# Redesigning a minibinder against a bacterial methyltransferase-domain protein

The target is a methyltransferase domain-containing protein from Bacteria.

Target sequence: MPSNADITRQTYERAAAALLNQFDPRPAAGLTHHARLLYQYVGRPSIRCLVMGGTAAALLHELGEQGAYAVGMDFSRVALSHLRKEAPLAPLVCADMRHLPFTRSGFDAIFADALLGHIERREFDDTVRGLRDALRPGGVLGVRLKIGSGEGLETHKSGAGKVWRGYWQPSEFIERLYALDFDLRHEQDVLPGRQTFLILRREY

Starting binder sequence: MREKLKKVAEKYSGYTPEQVFQLLAYEAEDIQGSDGDKEEQFKAIIEVLEEVFKDNPEFQEYIKRLKKMGVKALWLVP

The two are predicted to dock like this:
């Protein structure tokens, strides 16, 4: 029987194929703003950054303009094919965020655009430990987080299938990350009552 | 659904067109659930945006982009 992660991956493969044929959205200034803010919290002139998720092209471009070595990652090969067209020079990796293929402490920053909600609660701590281990001590994790409670399978907006989706109260998310050796550095509303942006620093 | 969407659009009229669209998409999904009719949602959202922001050039430009994308614009709401 397929896991919830397999169900989610298969749905995004189908949805990404449809996107490649019909629509090519450009991220708004809001995503670029959050990338610049994350870069400022790193506090170094040249950084290694991991960008996870399907809206990465503008972020990869923006981070590259600021002098960063920015790697794009997605678990969908179809999504990466699209991203390659939009960011032809960026390094891209096909990987599952639950099993990152990176050396320890290799990144100064990781950006996760609403992706951590696709992780089941029971797998959450191990997944975040993997992200922490990929960051150097003092490195930062940027997260766009959907606000709410509970988790389960939902129909993807495209109708291509079900995706696993979890919601967090920001205070609970922050407390959970404190227990995983992160400290909150920044919190900003993105969509009032619906979505927030967090910057958390790996302390150890 | 249209009346609730209109109230949201008016409440957040000081936000960017993209933010307002995304807030309307969230509200429509709250009303109908994840299995709701996305074509109906998109149509209602466009009608509300056109009505509330009829004299706003920035919104009118964004609405043109949404109409070109069609219902698939909802797929990209994070």

The structures and the binding calls below all come from structure prediction; none of them has been measured.

## 1. M69Y + W75Y + V77I

These three edits sit toward the binder's C-terminal end. In the parent sequence, here the starting design, M69 on helix 4 packs against the target's F23. W75 on helix 5 covers the target's A18, L19, K157 and S158, and V77 in the tail loop rests on K157.

The mutant is predicted to bind about as tightly as the parent sequence, which stays in place. Y69 keeps F23 and adds the target's P25, while Y75 keeps only K157 and S158. I77 still rests on K157, and the binder's Y26 picks up K146. Probably the contacts gained offset those that the smaller tyrosine ring gives up at position 75.

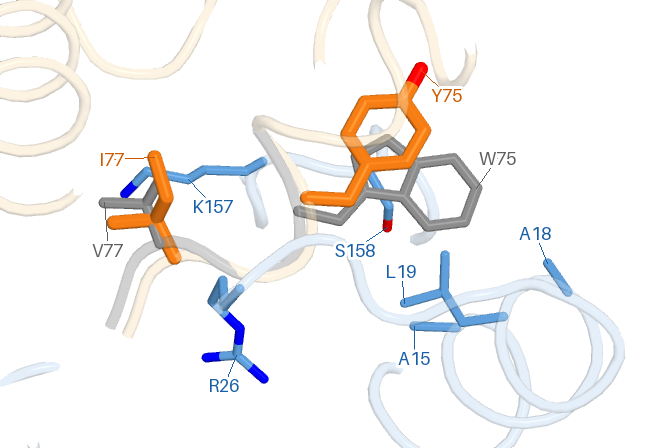
Close-up of W75Y and V77I, with the old side chains in gray, the new ones in orange and target residues including A18, L19, K157 and S158 in blue. Throughout, dashed lines are the polar contacts of just the one model drawn; some don't hold up in repeat predictions, and the text doesn't count them.

## 2. Q19L + L23I + D30N

All three positions lie along the binder's helix 2. The side chain of Q19 hydrogen-bonds to the backbone of the target's V190 and also touches L191. L23 packs on L191 and P192, and D30 forms a salt bridge with R194.

This mutant is predicted to bind far more weakly, so the parent sequence is unchanged. The model no longer places the binder reliably, and no new contacts can be read from it. A plausible factor is lost polarity and charge: leucine cannot hydrogen-bond through its side chain, and asparagine cannot form a salt bridge with R194. The share owed to each edit is unknown.

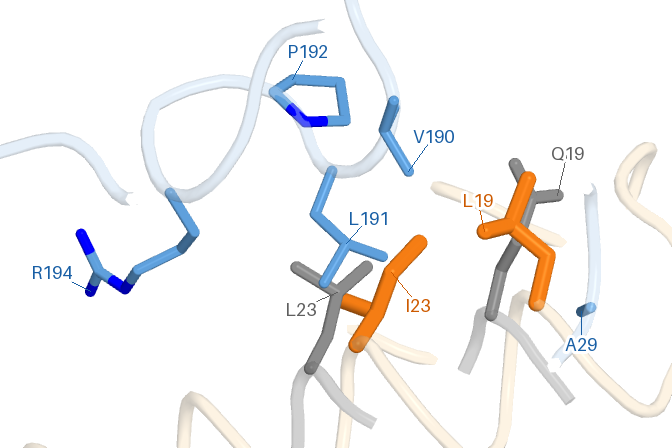
Close-up of Q19L and L23I beside the target's V190, L191 and P192.

## 3. L76F + V77I

Both edits fall in the C-terminal loop. L76 packs on the target's L19 and P25, and its neighbor V77 lies against K157.

The mutant is predicted to bind about as tightly as the parent sequence, and nothing is carried forward. F76 holds on to L19 but drops P25, I77 stays on K157, and the binder's Y26 again reaches K146. Each replacement is hydrophobic like the residue it replaces, which likely explains why so little changes.

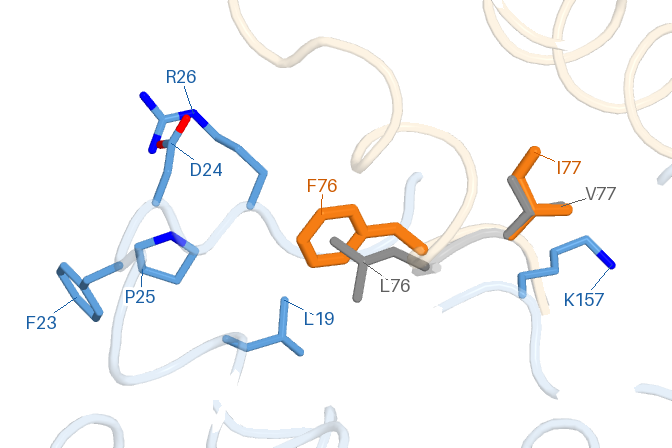
Close-up of L76F and V77I, with the target's L19, P25 and K157 among the residues drawn.

## 4. Y26N + D30E + M69L

On helix 2, Y26 packs against the target's L191 and R194, and D30 pairs with R194 in a salt bridge. M69, on helix 4, packs on F23.

The prediction is weaker binding, and the parent sequence stands. E30 keeps the salt bridge with R194. N26, however, touches only R194, and L69 has no lasting contact with the target. The loss may come from the small, polar asparagine being a poor substitute for an aromatic ring against L191, though the M69L edit could also contribute.

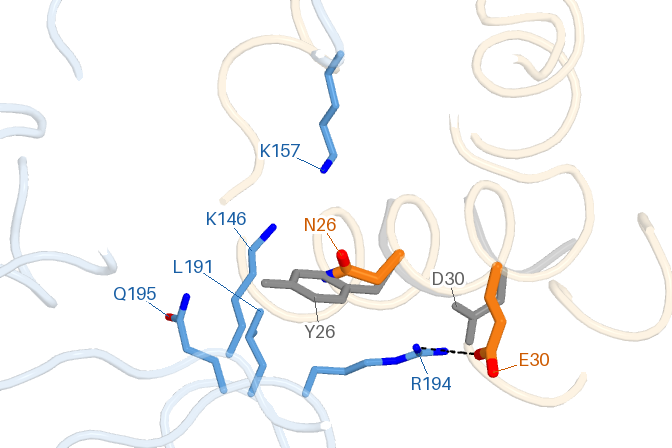
Close-up of Y26N and D30E near the target's L191 and R194.

## 5. Y26L + E29Y

Y26 again starts from its packing on the target's L191 and R194. E29, further along the same helix, forms a salt bridge with K157.

Here the mutant is predicted to bind far more weakly, and the parent sequence is kept. L26 retains R194 but not L191, and Y29 makes only slight contact with T155. The damage spreads to the neighboring loop, where the binder's S34 loses its packing and its hydrogen bond to T155, and D35 loses its own hydrogen bond to that residue. One likely cause is that tyrosine has no charge to offer K157.

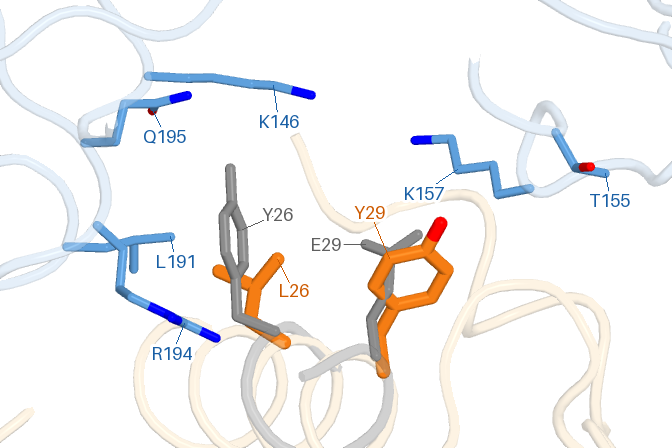
Close-up of Y26L and E29Y, with the target's T155, K157, L191 and R194 among the residues drawn.

## 6. Y12F + E27F

Y12 on the binder's helix 1 packs on the target's P192. E27, on helix 2, forms a salt bridge with R194. Phenylalanine replaces both.

The mutant is predicted to bind more weakly than the parent sequence, which remains the reference. F12 still packs on P192, and F27 still lies against R194, but without the salt bridge. Losing a negative charge opposite an arginine is the likeliest reason, although Y12F also removes a hydroxyl and its effect cannot be separated.

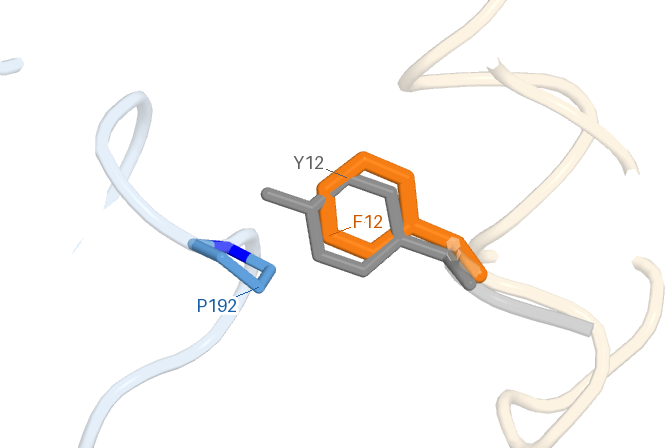
Close-up of Y12F against the target's P192.

## 7. Y15R + Q19F + Y26N

Y15, in the loop before helix 2, packs on the target's P192. Q19 hydrogen-bonds through its side chain to the backbone of V190 and packs on L191, while Y26 packs on L191 and R194.

Predicted binding falls a long way, and the parent sequence is unchanged. The binder is not placed dependably, so the new side chains cannot be assigned contacts. As an inference, arginine brings a positive charge to a spot where an aromatic ring had met a proline, but the other two edits also remove useful chemistry.

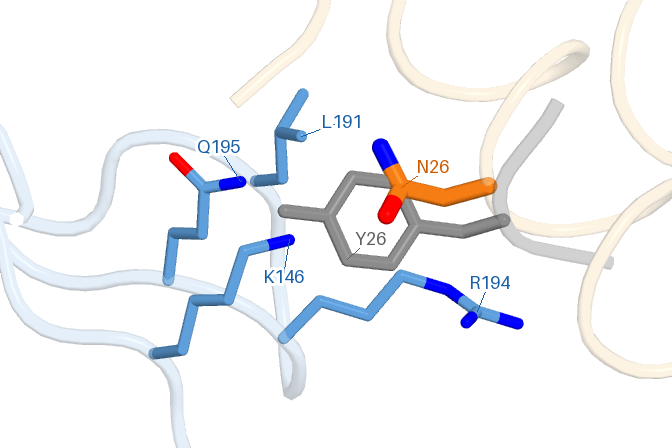
Close-up of Y26N, with the target's K146, L191, R194 and Q195 drawn.

## 8. D30Y + L76Y

One edit is on helix 2, where D30 forms its salt bridge with the target's R194. The other is in the C-terminal loop, where L76 packs on L19 and P25.

The mutant is predicted to bind more weakly, and neither edit is kept. Y76 holds L19 and exchanges P25 for F23, so that end stays in contact. Y30 only grazes R194, presumably because tyrosine lacks the negative charge that held the arginine.

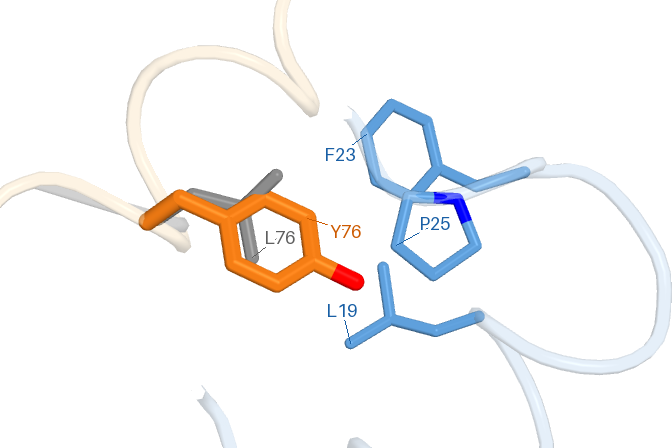
Close-up of L76Y with the target's L19, F23 and P25.

## 9. L23K + K38M

L23 sits in the middle of helix 2, packed on the target's L191 and P192. K38, on helix 3, is peripheral and makes only slight contact with K157.

Binding is predicted to be far weaker, and the parent sequence stays. The pose is too uncertain for contacts to be read at either position. Lysine probably suits this site badly, since it puts a charged group where leucine had met hydrophobic residues.

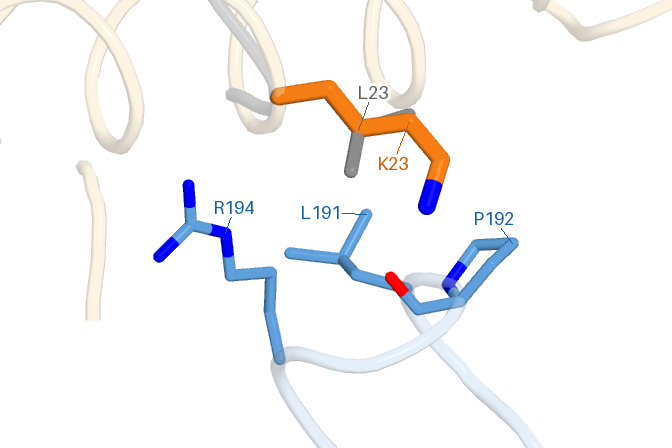
Close-up of L23K, with the mutant laid onto the earlier design's pose beside the target's L191, P192 and R194.

## 10. E18S + V77P

E18, at the start of helix 2, only brushes the target's A28. V77, in the C-terminal loop, rests on K157.

This mutant is predicted to bind more tightly, and it becomes the new parent sequence with both edits carried forward. Neither S18 nor P77 has a lasting contact of its own. The change shows at W75, which gives up the target's A18 but now packs on A15 and H156 and hydrogen-bonds to H156. The backbone hydrogen bond from P78 to K146 is lost. The new polar contact at H156 may account for the gain, but which edit brings it about is not resolved.

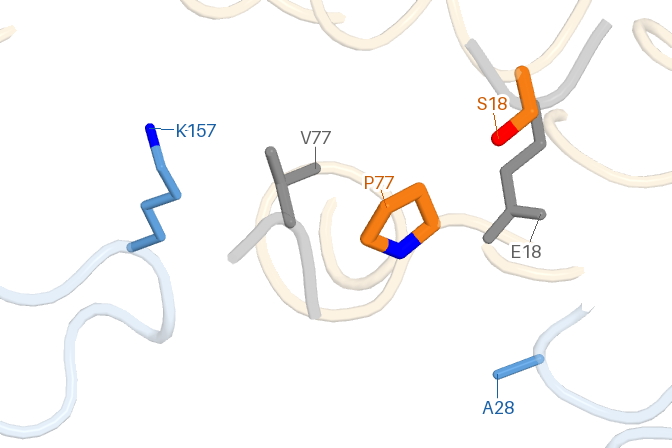
Close-up of E18S and V77P with the target's A28 and K157.

## 11. W75L + L76I

In the new parent sequence, W75 packs on the target's A15, L19, H156, K157 and S158 and hydrogen-bonds to H156. L76 beside it packs on L19.

The mutant is predicted to bind far more weakly, so the parent sequence is retained. The whole pose shifts. Position 75 is left with a backbone-to-backbone hydrogen bond to S158, I76 makes slight contact with A18 and L19, and S34 loses its contacts with E154 and T155. Leucine has neither the broad aromatic surface of tryptophan nor a side chain able to hydrogen-bond, which likely weakens this end of the interface.

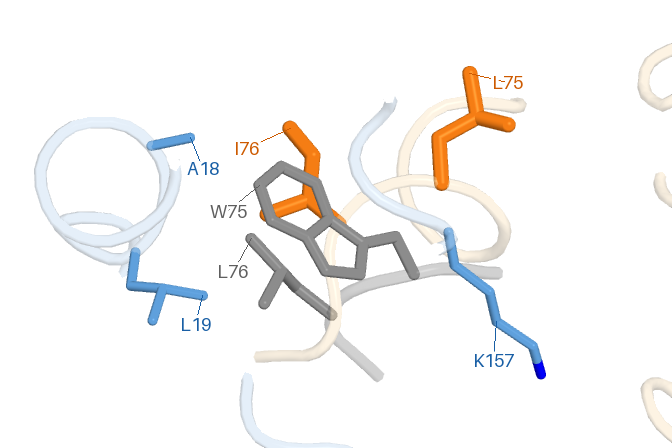
Close-up of W75L and L76I, with the old binder laid onto the new pose near the target's A18, L19 and K157.

## 12. Y15N + Y26W

Y15 packs on the target's P192. Y26 now packs on L191, R194 and Q195, and it also hydrogen-bonds to Q195.

Predicted binding is far weaker, and the parent sequence does not change. No trustworthy placement emerges, so the contacts cannot show how W26 or N15 fails. Asparagine does lack the aromatic ring that Y15 sets against P192, which may be part of the answer.

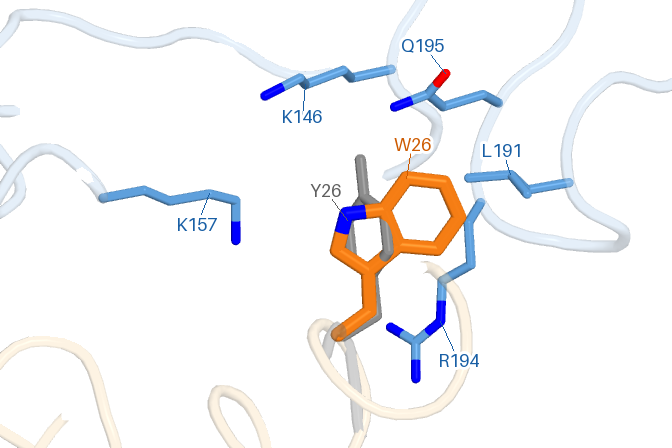
Close-up of Y26W, with the mutant laid onto the earlier design's pose near the target's L191, R194 and Q195.

## 13. Y12F + E61D + W75Y

Y12 packs on the target's P192, and E61, on helix 4, has no lasting contact with the target. W75 has the broad contact described above, including its hydrogen bond to H156.

The mutant is predicted to bind more weakly than the parent sequence, which is kept. F12 remains on P192, and D61 is as detached as E61 was. Y75 keeps L19, K157 and S158 but loses A15 and H156. The smaller ring at position 75 is the most visible cause, though Y12F may add to it.

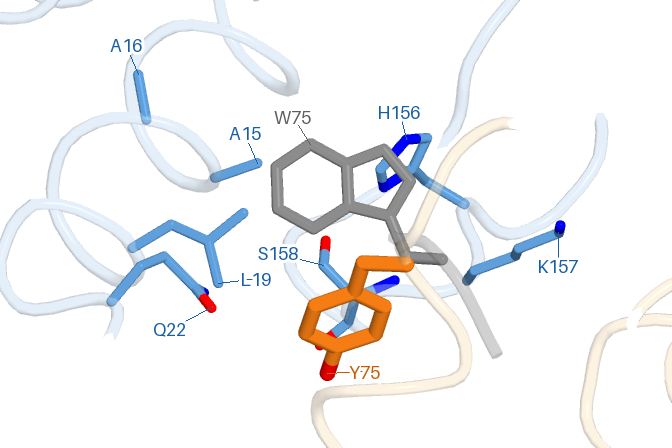
Close-up of W75Y, with the target's A15, L19, H156, K157 and S158 among the residues drawn.

## 14. Q22H + M69Q + K72Y

The binder's Q22, on helix 2, packs on the target's L191. M69 makes slight contact with D24. K72, on helix 5, packs on the target's L19 and Q22 and hydrogen-bonds to that Q22.

The mutant is predicted to bind more tightly, and all three edits pass into the new parent sequence. H22 stays on L191, Q69 lightly touches the target's Q22, F23 and D24, and Y72 packs on L19. In the tail, P77 gains T55, while P78 gains packing on V190 and a backbone hydrogen bond to R144. W75 loses K157, and L76 loses L19. An aromatic ring against L19 may help, but the three edits cannot be told apart.

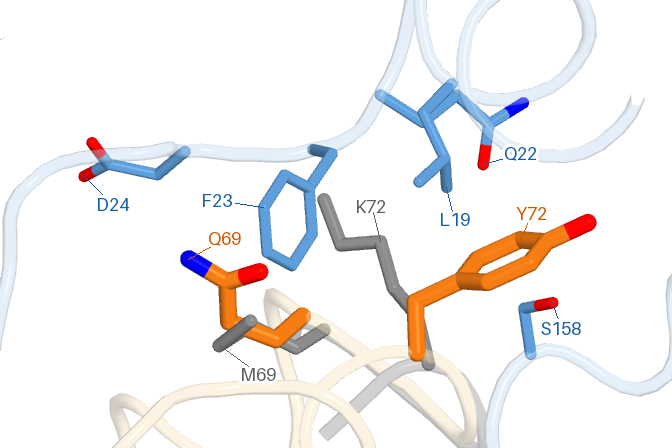
Close-up of K72Y and M69Q, with the target's L19, Q22, F23 and D24 among the residues drawn.

## 15. L23M + E29Y

L23 packs on the target's L191 and P192, and E29 holds its salt bridge with K157.

The mutant is predicted to bind far more weakly, leaving the parent sequence as it is. M23 keeps L191 and trades P192 for R194. Y29 only skims T155, and nearby S34 loses E154 along with its hydrogen bond to the backbone of T155, while D35 loses its hydrogen bond to T155. As in the earlier E29Y mutant, the missing negative charge opposite K157 is a reasonable suspect.

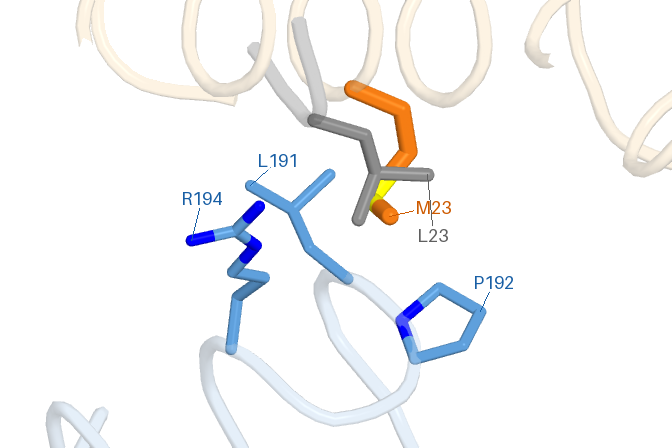
Close-up of L23M with the target's L191, P192 and R194.

## 16. Y12N + L23W + E29D

Y12 and L23 both pack on the target's P192, and L23 also covers L191. E29 forms the salt bridge with K157.

Predicted binding drops sharply, and none of the edits is kept. N12 has no lasting contact, W23 keeps P192 but not L191, and D29 scarcely meets K157. H22 and P78 also lose L191. Size probably matters here: aspartate keeps the charge of glutamate but is shorter, and tryptophan is much bulkier than leucine.

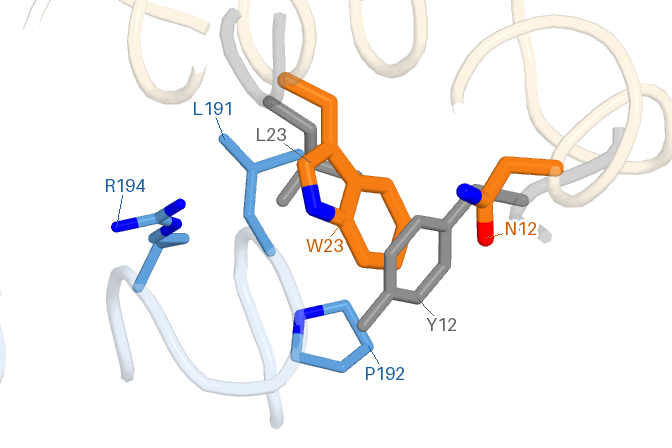
Close-up of L23W and Y12N with the target's L191, P192 and R194.

## 17. D30T + W75F

D30 forms its salt bridge with the target's R194. W75 packs on the target's Y12, A15, L19, H156 and S158 and hydrogen-bonds to H156.

The mutant is predicted to bind far more weakly, and the parent sequence holds. T30 barely meets R194, and F75 touches only K157 and S158. K38 and the backbone of L74 gain contacts with K157, but the salt bridges of E27 and E29 disappear, as does S34's contact with E154. Phenylalanine is aromatic but cannot hydrogen-bond through its side chain to H156, a likely part of the loss alongside the missing charge at position 30.

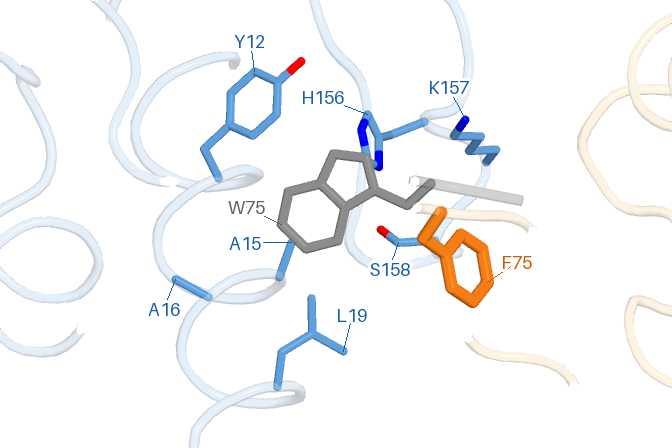
Close-up of W75F, with the target's Y12, A15, L19, H156, K157 and S158 among the residues drawn.

## 18. D30E + L76F

D30 again starts from its salt bridge with the target's R194, and L76 packs on F23.

The mutant is predicted to bind far more weakly, so the parent sequence is unchanged. The binder cannot be placed with any certainty, and the contacts do not explain why. Both edits are conservative: E30 kept the salt bridge in an earlier mutant, and L76F made little difference in the starting design.

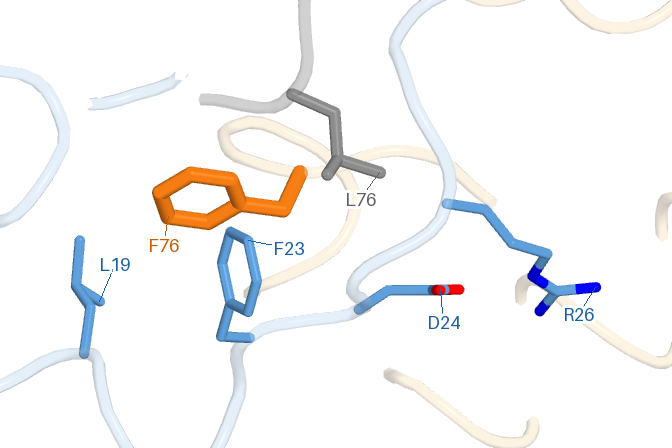
Close-up of L76F with the target's L19, F23, D24 and R26.

## The final design

The best design is the mutant from trial 14, which carries E18S, Q22H, M69Q, K72Y and V77P. It is predicted to bind far more tightly than the starting design.

Final binder sequence: MREKLKKVAEKYSGYTPSQVFHLLAYEAEDIQGSDGDKEEQFKAIIEVLEEVFKDNPEFQEYIKRLKKQGVYALWLPP

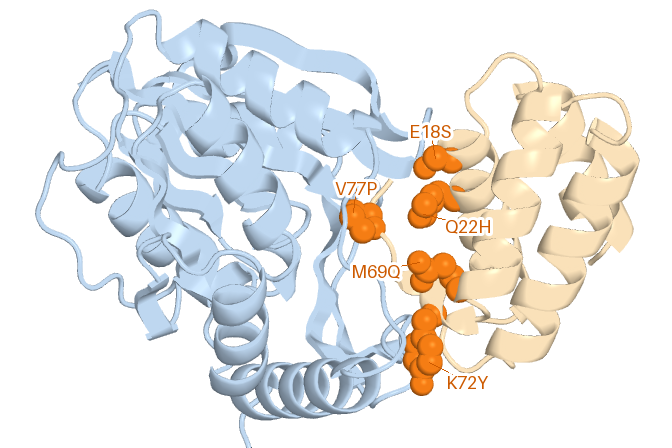
The whole final complex, with the target in pale blue, the binder in pale orange and the side chains that differ from the start shown as orange spheres.

## What this target wants from a binder

The predictions favor a helix 2 that offers hydrophobic and acidic side chains together. L23 meets the target's L191 and P192, and isoleucine, lysine, methionine and tryptophan all appear there in much weaker mutants. E27, D30 and E29 supply negative charge, the first two to R194 and the last to K157. Replacements without that charge always come with weaker predicted binding. Charge alone may not be enough, since E29D and both D30E mutants also fall behind.

Around this core, tyrosine is favored at positions 12 and 15, against P192, and at 26, against L191 and R194. Q19 is best left able to hydrogen-bond to the backbone of V190. S34 and D35 hold T155, and their contacts fade in both E29Y mutants.

At the other end, the predictions favor tryptophan at position 75, where it packs into the helical surface around A15 and L19 and hydrogen-bonds to H156. Tyrosine costs little in the starting design, but once W75 has reached H156, the mutants with tyrosine, leucine or phenylalanine there all do worse. A tyrosine at 72, against L19, belongs to the best design, as do H22, Q69, S18 and P77, but their separate contributions are unknown. Position 76 suits leucine, and the evidence on phenylalanine there is mixed.

What to avoid is lysine at position 23, uncharged residues opposite R194 and K157, and small or polar replacements for the aromatic residues. Every mutant here combines edits, so these lessons rest on recurring patterns, not on isolated effects.